User: I'm trying to understand a difficult surface. The site mixes greasy patches with positive and negative charges, so a binder has to bury the grease without stranding a charge. The target is RNA 2',3'-cyclic phosphodiesterase from Microbulbifer thermotolerans, and the binder is a nanobody.
Target sequence: MQKKPKELDKGISRLFIGVRPDQDTQQRLDELVEQCRQQLGTKKCKQVRWTKPENRHLTLAFLGATPDKLIPLIREQLTQIGSYLPACCGQINSIASFPHPHSPGLAAELANNPDLQRMHETCRQLMLSLDMKPESAAFRPHFTLARSRNGFAELSPQVLNITVSLGNITLYKSHTSQAGSRYSSLFAIELEGSR
Starting nanobody: QVQLVESGGGVVQTGDSLMLSCTVSGHTSNIIFMGWFRQTPRKQREFVAAIDVDDGSTIYGNSVKGRFTVSRDNAKNMVYLRMNSLKPEDTAVYFCAVLKLTGETDDLDNYKFYWGQGTQVTVSS

The predicted pose of the binder on its target:
């Protein structure tokens, strides 16, 4: 069995495709976070790791460990997608523990609608077109807002109806350290009608 | 500047095989991938297949995997697409393409695709 070359390991990035929240969406998410902080109280908030605004995103597809040489092909395919995929709106309909009631994550979850489903499915087809394996889990669009080891039982689930604009598809690179995760945008496509 | 010339397109029947060829000439240094895309009217350009010029590894679009084979002739700077078990859905203009690193750094903006003029493949039922 041949030894794995070190340069292939160094030439690999952890990637995903998502939507970067625009300024109006960030303001709505900031307001939701402040409401949550008030309900949790000062003592609990010290135990919460709040997602930095620059890290907030709606994930459309996880690509995972991907050779860097494929990034230009991914860019070409995303550019083609941008020529026909329209911007859409989503509706945040809840803020609660995610994915399950006792999970350590807190998310603003969006109603799944045909336009969001099309964005997600288009990204899955991109992965298949490049011989990648998409995840099989059901699509649940959301913005992660926080994590806490002890969960968020102190929050009452809320039914919301907040409209947000979803006007880009962004290729993200994940950077993980002891300080947590950080995401950089390698490439972004503005969708038609997002302006 | 790199130049790409396709040949081998035509009209065939469902189930037939066809081979496309592409001659790559001119400024051929720093080519990363050679490959094929296709496009029908009213649809976006679709990735078909590519071959890495350094290690010979191949990538295939899901709709063609198992039916199409990409290969190259290093000595002649040619890339081929052998298409087997053709379906009416494979009807398209097929473009030869190369991905080339054009700048001094490996910034994503320095990776550029170059395209041939395209060759028509029509698969009749």
How does this first parent meet the surface?

Reply: Numbering each chain sequentially as shown, the target offers I71, P72 and L73 with K69, R75 and E76 close by. The binder's CDR3 covers the greasy part with L99, L108, Y111 and F113. Its D52 and D55 form salt bridges with target K69, and its R45 pairs with target E76. All of this is modelled, both the structures and the binding effects, and experiments could disagree.

User: Start with CDR3. L99 rests against target P72, and F113 against L73 and E76. Would you predict L99E plus F113L to be good or bad for binding?

Reply: Bad, and by a large margin in the predictions, so the parent stays. The model no longer settles on a docked arrangement, leaving no new contacts to read. One likely reason is that glutamate puts a charge where a greasy side chain met proline. The leucine's share can't be separated.

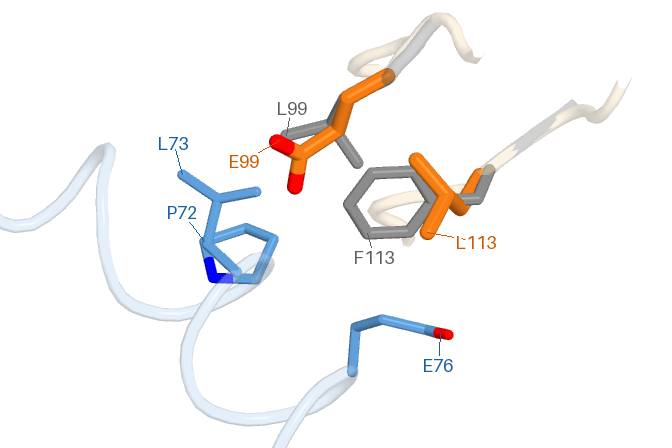
Close-up of L99E and F113L near target P72, L73 and E76, with the old side chains gray, the new ones orange and the target's residues blue. Throughout, dashed lines are the polar contacts of just the one model drawn; the text follows the consensus of the predictions, so the two can differ.

User: Next, L99P with L108S. L108 lies against target I71, P72 and R75, and its backbone hydrogen-bonds to R75. Is the predicted binding tighter or looser?

Reply: Looser, by a lot, and the parent is kept. Again no dependable docking emerges. Serine is small and polar, so it probably can't replace leucine's greasy cover, though the proline may matter just as much.

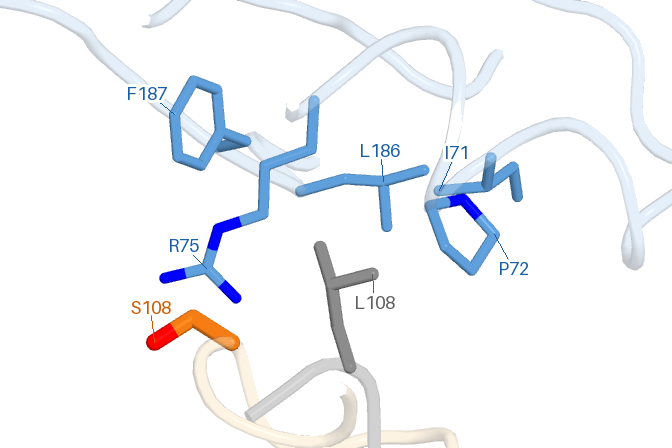
Close-up of L108S with target I71, P72, R75, L186 and F187.

User: If it isn't too much trouble, could you tell me whether Y111K with F113L is likely to hurt the interaction? Y111 sits against target P72, and F113 still covers L73 and E76.

Reply: Yes, it's predicted to hurt it badly. The parent remains, and the binder's placement is lost once more. Both replacements remove an aromatic ring from a greasy area, which may be the problem, but the pair doesn't show which loss counts for more.

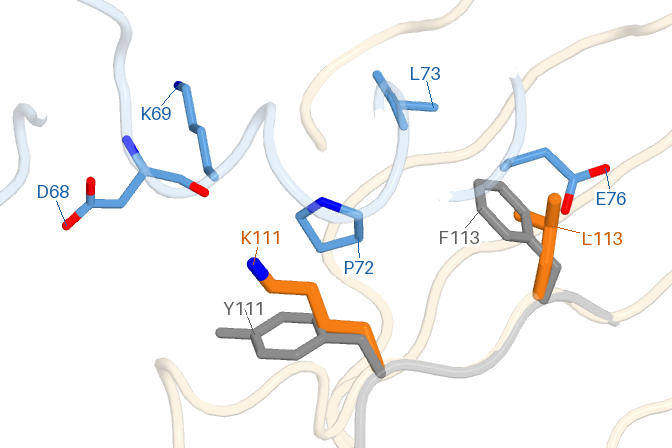
Close-up of Y111K and F113L with target D68, K69, P72, L73 and E76.

User: True or false: L99F with L108R makes the binder a weaker predicted binder? L99 touches P72, while L108 has its contacts with I71, P72 and R75.

Reply: True, much weaker as modelled, so the parent is unchanged. No trustworthy interface is left to describe. Arginine at 108 would bring a positive charge towards target R75, a plausible source of trouble. Whether phenylalanine at 99 is tolerated stays unknown.

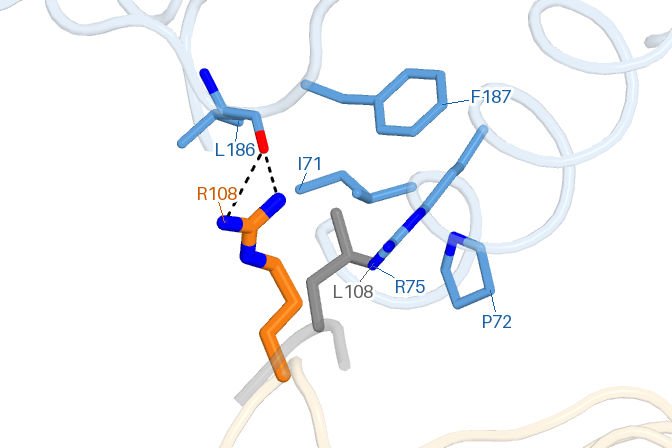
Close-up of L108R with target I71, P72, R75, L186 and F187.

User: If I59D and L108A were made together, would you expect a stronger or weaker binder? I59 only grazes target L70, L73, L130 and D131; L108 is the same greasy contact as before.

Reply: Weaker, with a large predicted drop, and the parent stands. The docking becomes uncertain again. Aspartate would sit among greasy residues and near the acidic D131, while alanine offers less greasy surface than leucine. Either could contribute.

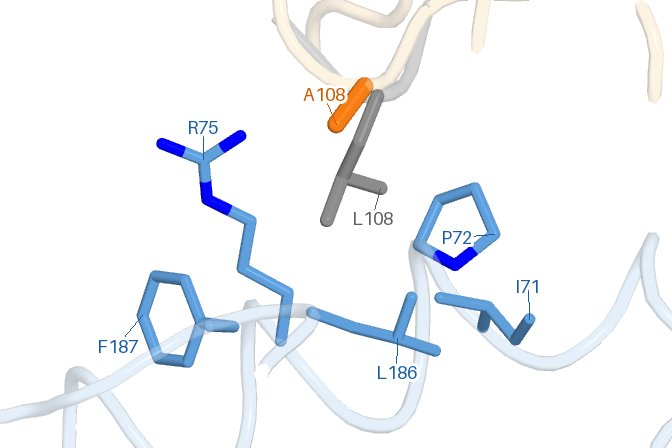
Close-up of L108A with target I71, P72, R75, L186 and F187.

User: Now F33Y with D54Y. F33 lies on target K69, and D54 has no lasting contact with the target. Good or bad for predicted binding?

Reply: Good: this design is predicted to bind better and becomes the new parent. The Y33 side chain hydrogen-bonds to the backbone of K69, and Y54 covers target Q2, K3, K4 and P5. Elsewhere, I32 reaches P5, D52 now pairs with K4, and I59 meets L73. In exchange, N62 loses its backbone bond to L128, and L108 and Y111 leave P72. The large ring at 54 probably adds surface that aspartate wasn't using, but the two replacements came together.

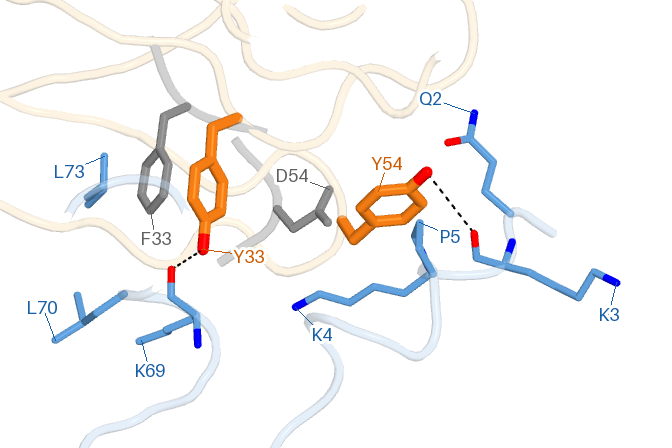
Close-up of F33Y and D54Y with target Q2, K3, K4, P5, K69, L70 and L73.

User: From that parent, take Y54D with K112R. Y54 covers Q2, K3, K4 and P5, while K112 is only marginally near R75. Tighter or looser, by prediction?

Reply: Looser, by a wide margin, so the parent with Y54 is retained. Neither D54 nor R112 holds a steady contact. L108 and Y111 return to P72, but I32 leaves P5, D52 loses K4, and I59 leaves L73. Losing the tyrosine's broad contact is the likelier cause, though this pair alone can't prove it.

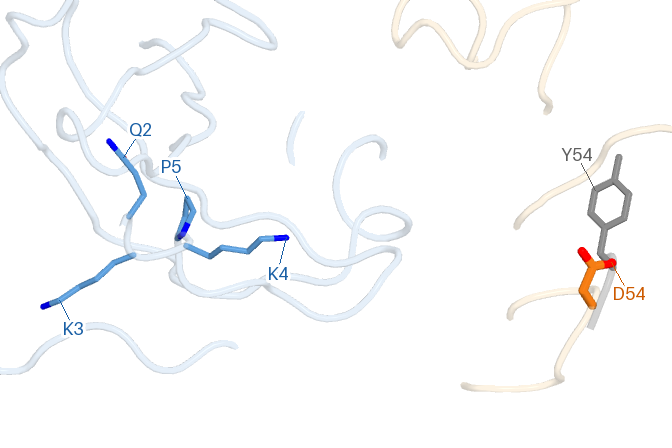
Close-up of Y54D with target Q2, K3, K4 and P5.

User: Could you tell me whether D52E with L99G is likely to hurt the interaction? D52 has its salt bridge with target K4, and L99 still touches P72.

Reply: Yes, severely, according to the predictions. The parent stays, and the model can't place this design reliably. Glutamate keeps the charge but is longer, while glycine removes the greasy side chain altogether. The latter is an easy loss to suspect, but the two aren't separated.

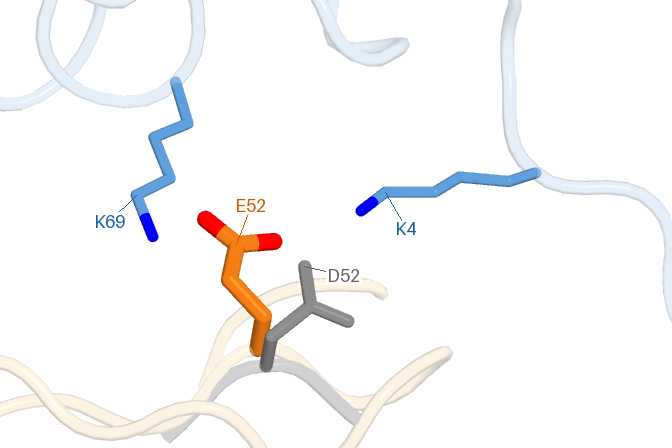
Close-up of D52E with target K4 and K69.

User: True or false: I32E with D52N gives a weaker predicted binder? I32 rests on target P5, and D52 pairs with K4.

Reply: True, far weaker in the model, and the parent is kept. No stable docking is found. The changes put a charge where a greasy residue met proline and remove the charge that paired with lysine. Both swaps look unfavorable, and their shares are unknown.

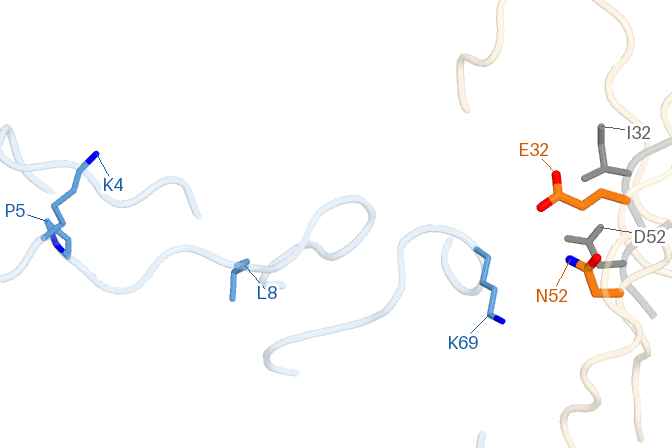
Close-up of I32E and D52N with target K4, P5, L8 and K69.

User: What about Y54D by itself, giving up the contacts with Q2, K3, K4 and P5? Would you expect a stronger or weaker binder?

Reply: Weaker, and the predicted loss is again large, so the parent keeps Y54. D54 now lies near target E7, and like charges repel. Y33 gains L73 and N62 regains L128, but I32, D52 and I59 lose the same contacts as in the earlier Y54D design. With no second replacement to blame, this points to the tyrosine itself as valuable in this parent.

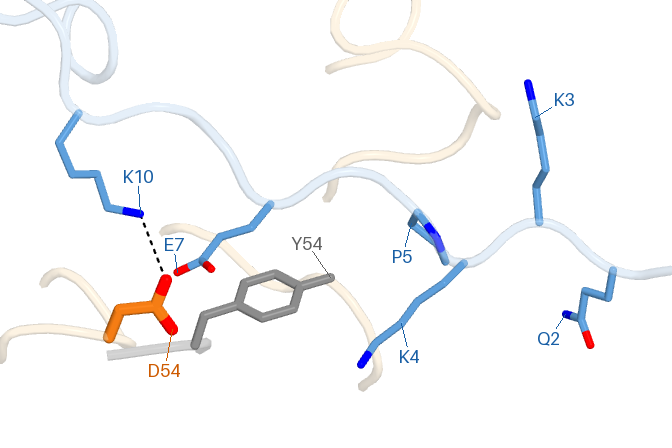
Close-up of Y54D with target Q2, K3, K4, P5, E7 and K10.

User: Next is D106G with Y111F. D106 touches target P5, K6 and E7, and its side chain hydrogen-bonds to the backbone of K6 and E7. Y111 lies against P5, E7 and L8, with a backbone hydrogen bond to R75. Good or bad for predicted binding?

Reply: Good: it's predicted to improve binding, and it becomes the parent. The whole binder shifts. G106 is only marginally near D68, while F111 covers D68, K69 and P72. I32 moves from P5 to L8, Y33 trades its hydrogen bond at K69 for contact with L73, F47 reaches Q77, and Q44 loses its bond to Y84. Removing an acid from a region containing E7 and D68 may help, but neither replacement can claim the gain alone.

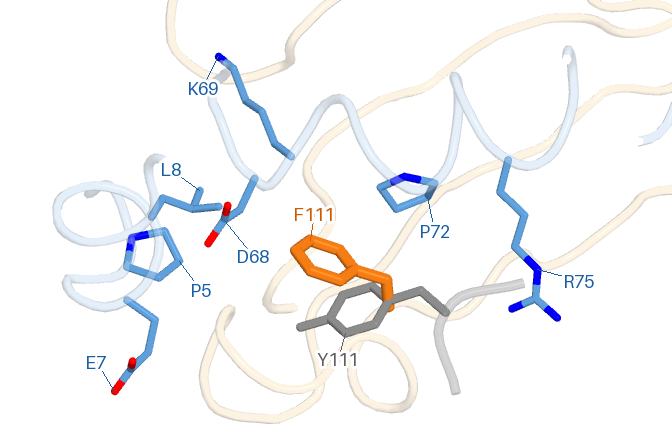
Close-up of Y111F with target P5, E7, L8, D68, K69, P72 and R75.

User: In this new arrangement D52 pairs with target K69. Is D52Q alone predicted to be tighter or looser?

Reply: Looser, by a large amount, so the parent keeps D52. The docking is no longer dependable. Glutamine is polar but uncharged, so it can't supply the salt bridge to lysine, which is the probable reason.

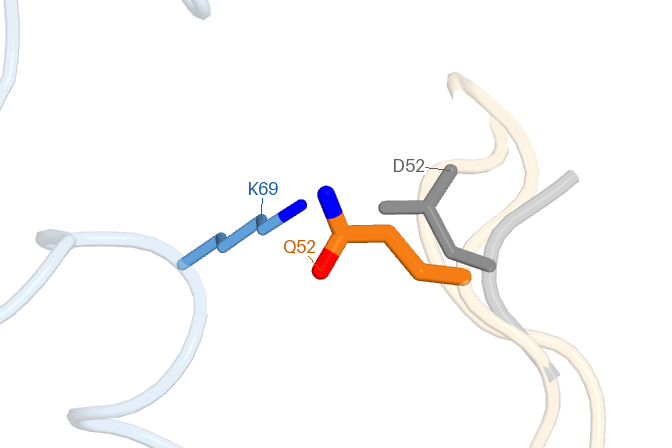
Close-up of D52Q with target K69.

User: Could you also tell me whether I59L is likely to hurt the interaction? I59 sits against target L130.

Reply: No, it should actually help. The predictions favor this design, and it becomes the parent. L59 touches both L130 and D131, and W115 gains contact with E76, although D55 loses its salt bridge with K69. Leucine is just as greasy as isoleucine but shaped differently, which may suit this spot better.

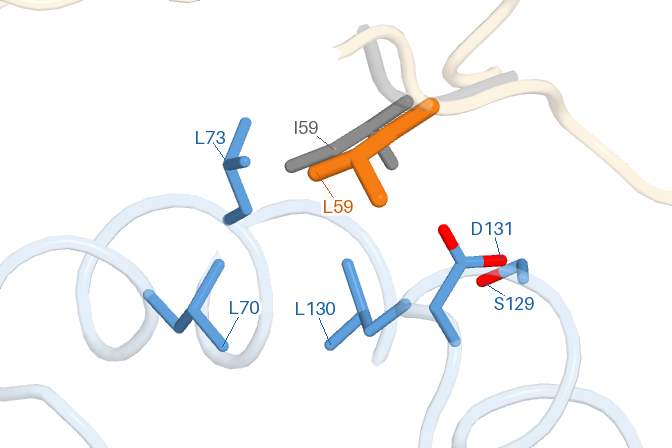
Close-up of I59L with target L70, L73, S129, L130 and D131.

User: True or false: L59Y with F113K weakens the predicted binding? L59 touches L130 and D131; F113 covers P72, L73 and E76.

Reply: True, it becomes much weaker as modelled, and the parent stays. Its placement can't be trusted. Lysine might be drawn to E76, but it gives up the aromatic cover over P72 and L73, a likely cost. The effect of tyrosine at 59 isn't isolated.

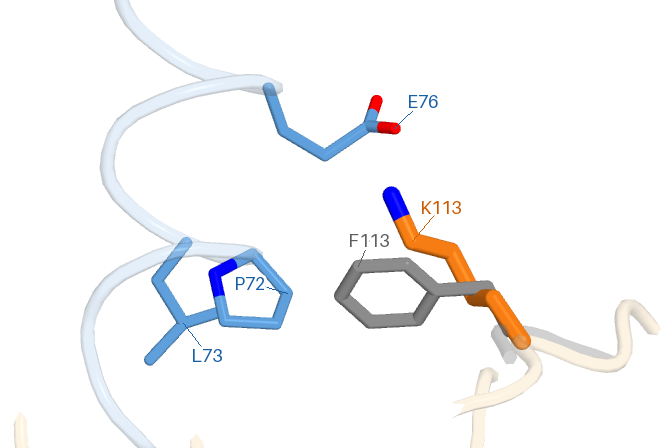
Close-up of F113K with target P72, L73 and E76.

User: And if N30Q and F111V were made, would you expect a stronger or weaker binder? N30 has only slight contact with Q2 and P5, while F111 covers D68, K69 and P72.

Reply: Weaker, by a large predicted margin, so the parent is retained. Q30 still has only slight contact, with P5, and V111 reaches only P72. Q44 swaps Q80 for Y84, E46 leaves Q80, and I32 leaves K69, though D55 pairs with K69 and N62 meets L128. Valine is smaller and lacks the ring, so lost coverage at 111 is a reasonable suspicion.

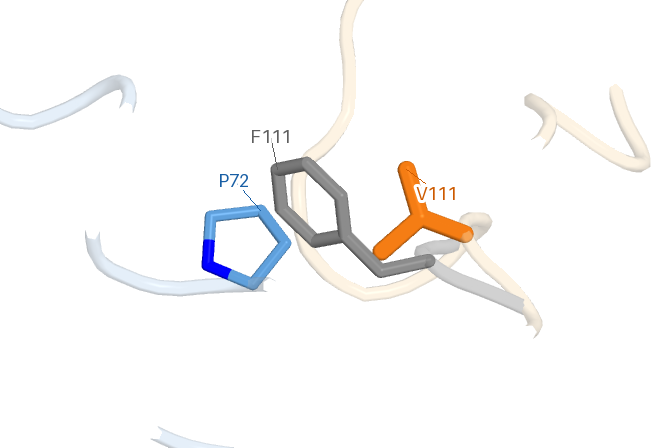
Close-up of F111V with target P72.

User: So which design ends up best, and how does it differ from the start?

Reply: The I59L design does. It carries F33Y, D54Y, I59L, D106G and Y111F, and it's predicted to bind far better than the starting nanobody.
Final nanobody: QVQLVESGGGVVQTGDSLMLSCTVSGHTSNIIYMGWFRQTPRKQREFVAAIDVYDGSTLYGNSVKGRFTVSRDNAKNMVYLRMNSLKPEDTAVYFCAVLKLTGETGDLDNFKFYWGQGTQVTVSS

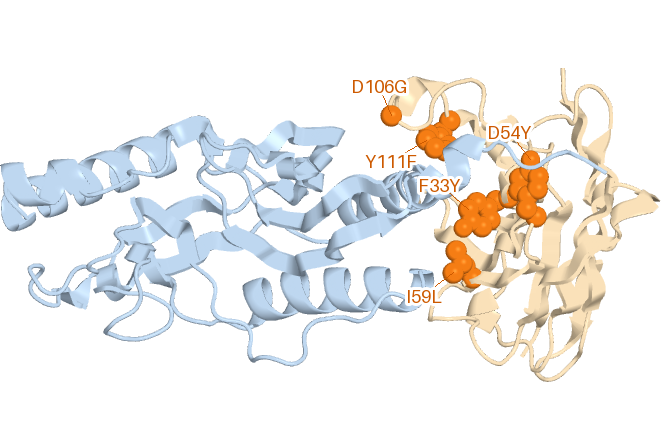
The whole final complex, with the target pale blue, the binder pale orange and the side chains that differ from the start as orange spheres.

User: What does this target want from a binder?

Reply: The predictions favor greasy cover with a few well-placed charges. In CDR3, keep L99 and L108 against P72 and I71, and aromatic rings at 111 and 113 over P72 and its neighbors. Every swap tried at 99, 108 and 113 fails, but always in company, so those lessons are provisional. At 111, phenylalanine belongs to a winning pair, while lysine and valine appear in losing ones.

In CDR2, keep aspartate at 52 to pair with lysine: glutamine fails alone, and glutamate and asparagine fail in pairs. Keep tyrosine at 54 to cover K4, P5 and L8, since reverting it alone costs a lot. Leucine at 59 is favored over isoleucine for meeting L130 and D131. Y33 and G106 each arrived with a partner, so their own value is less certain.

Avoid putting charges into the greasy contacts, adding acids near E7, or trimming the large side chains that cover P72 and L73.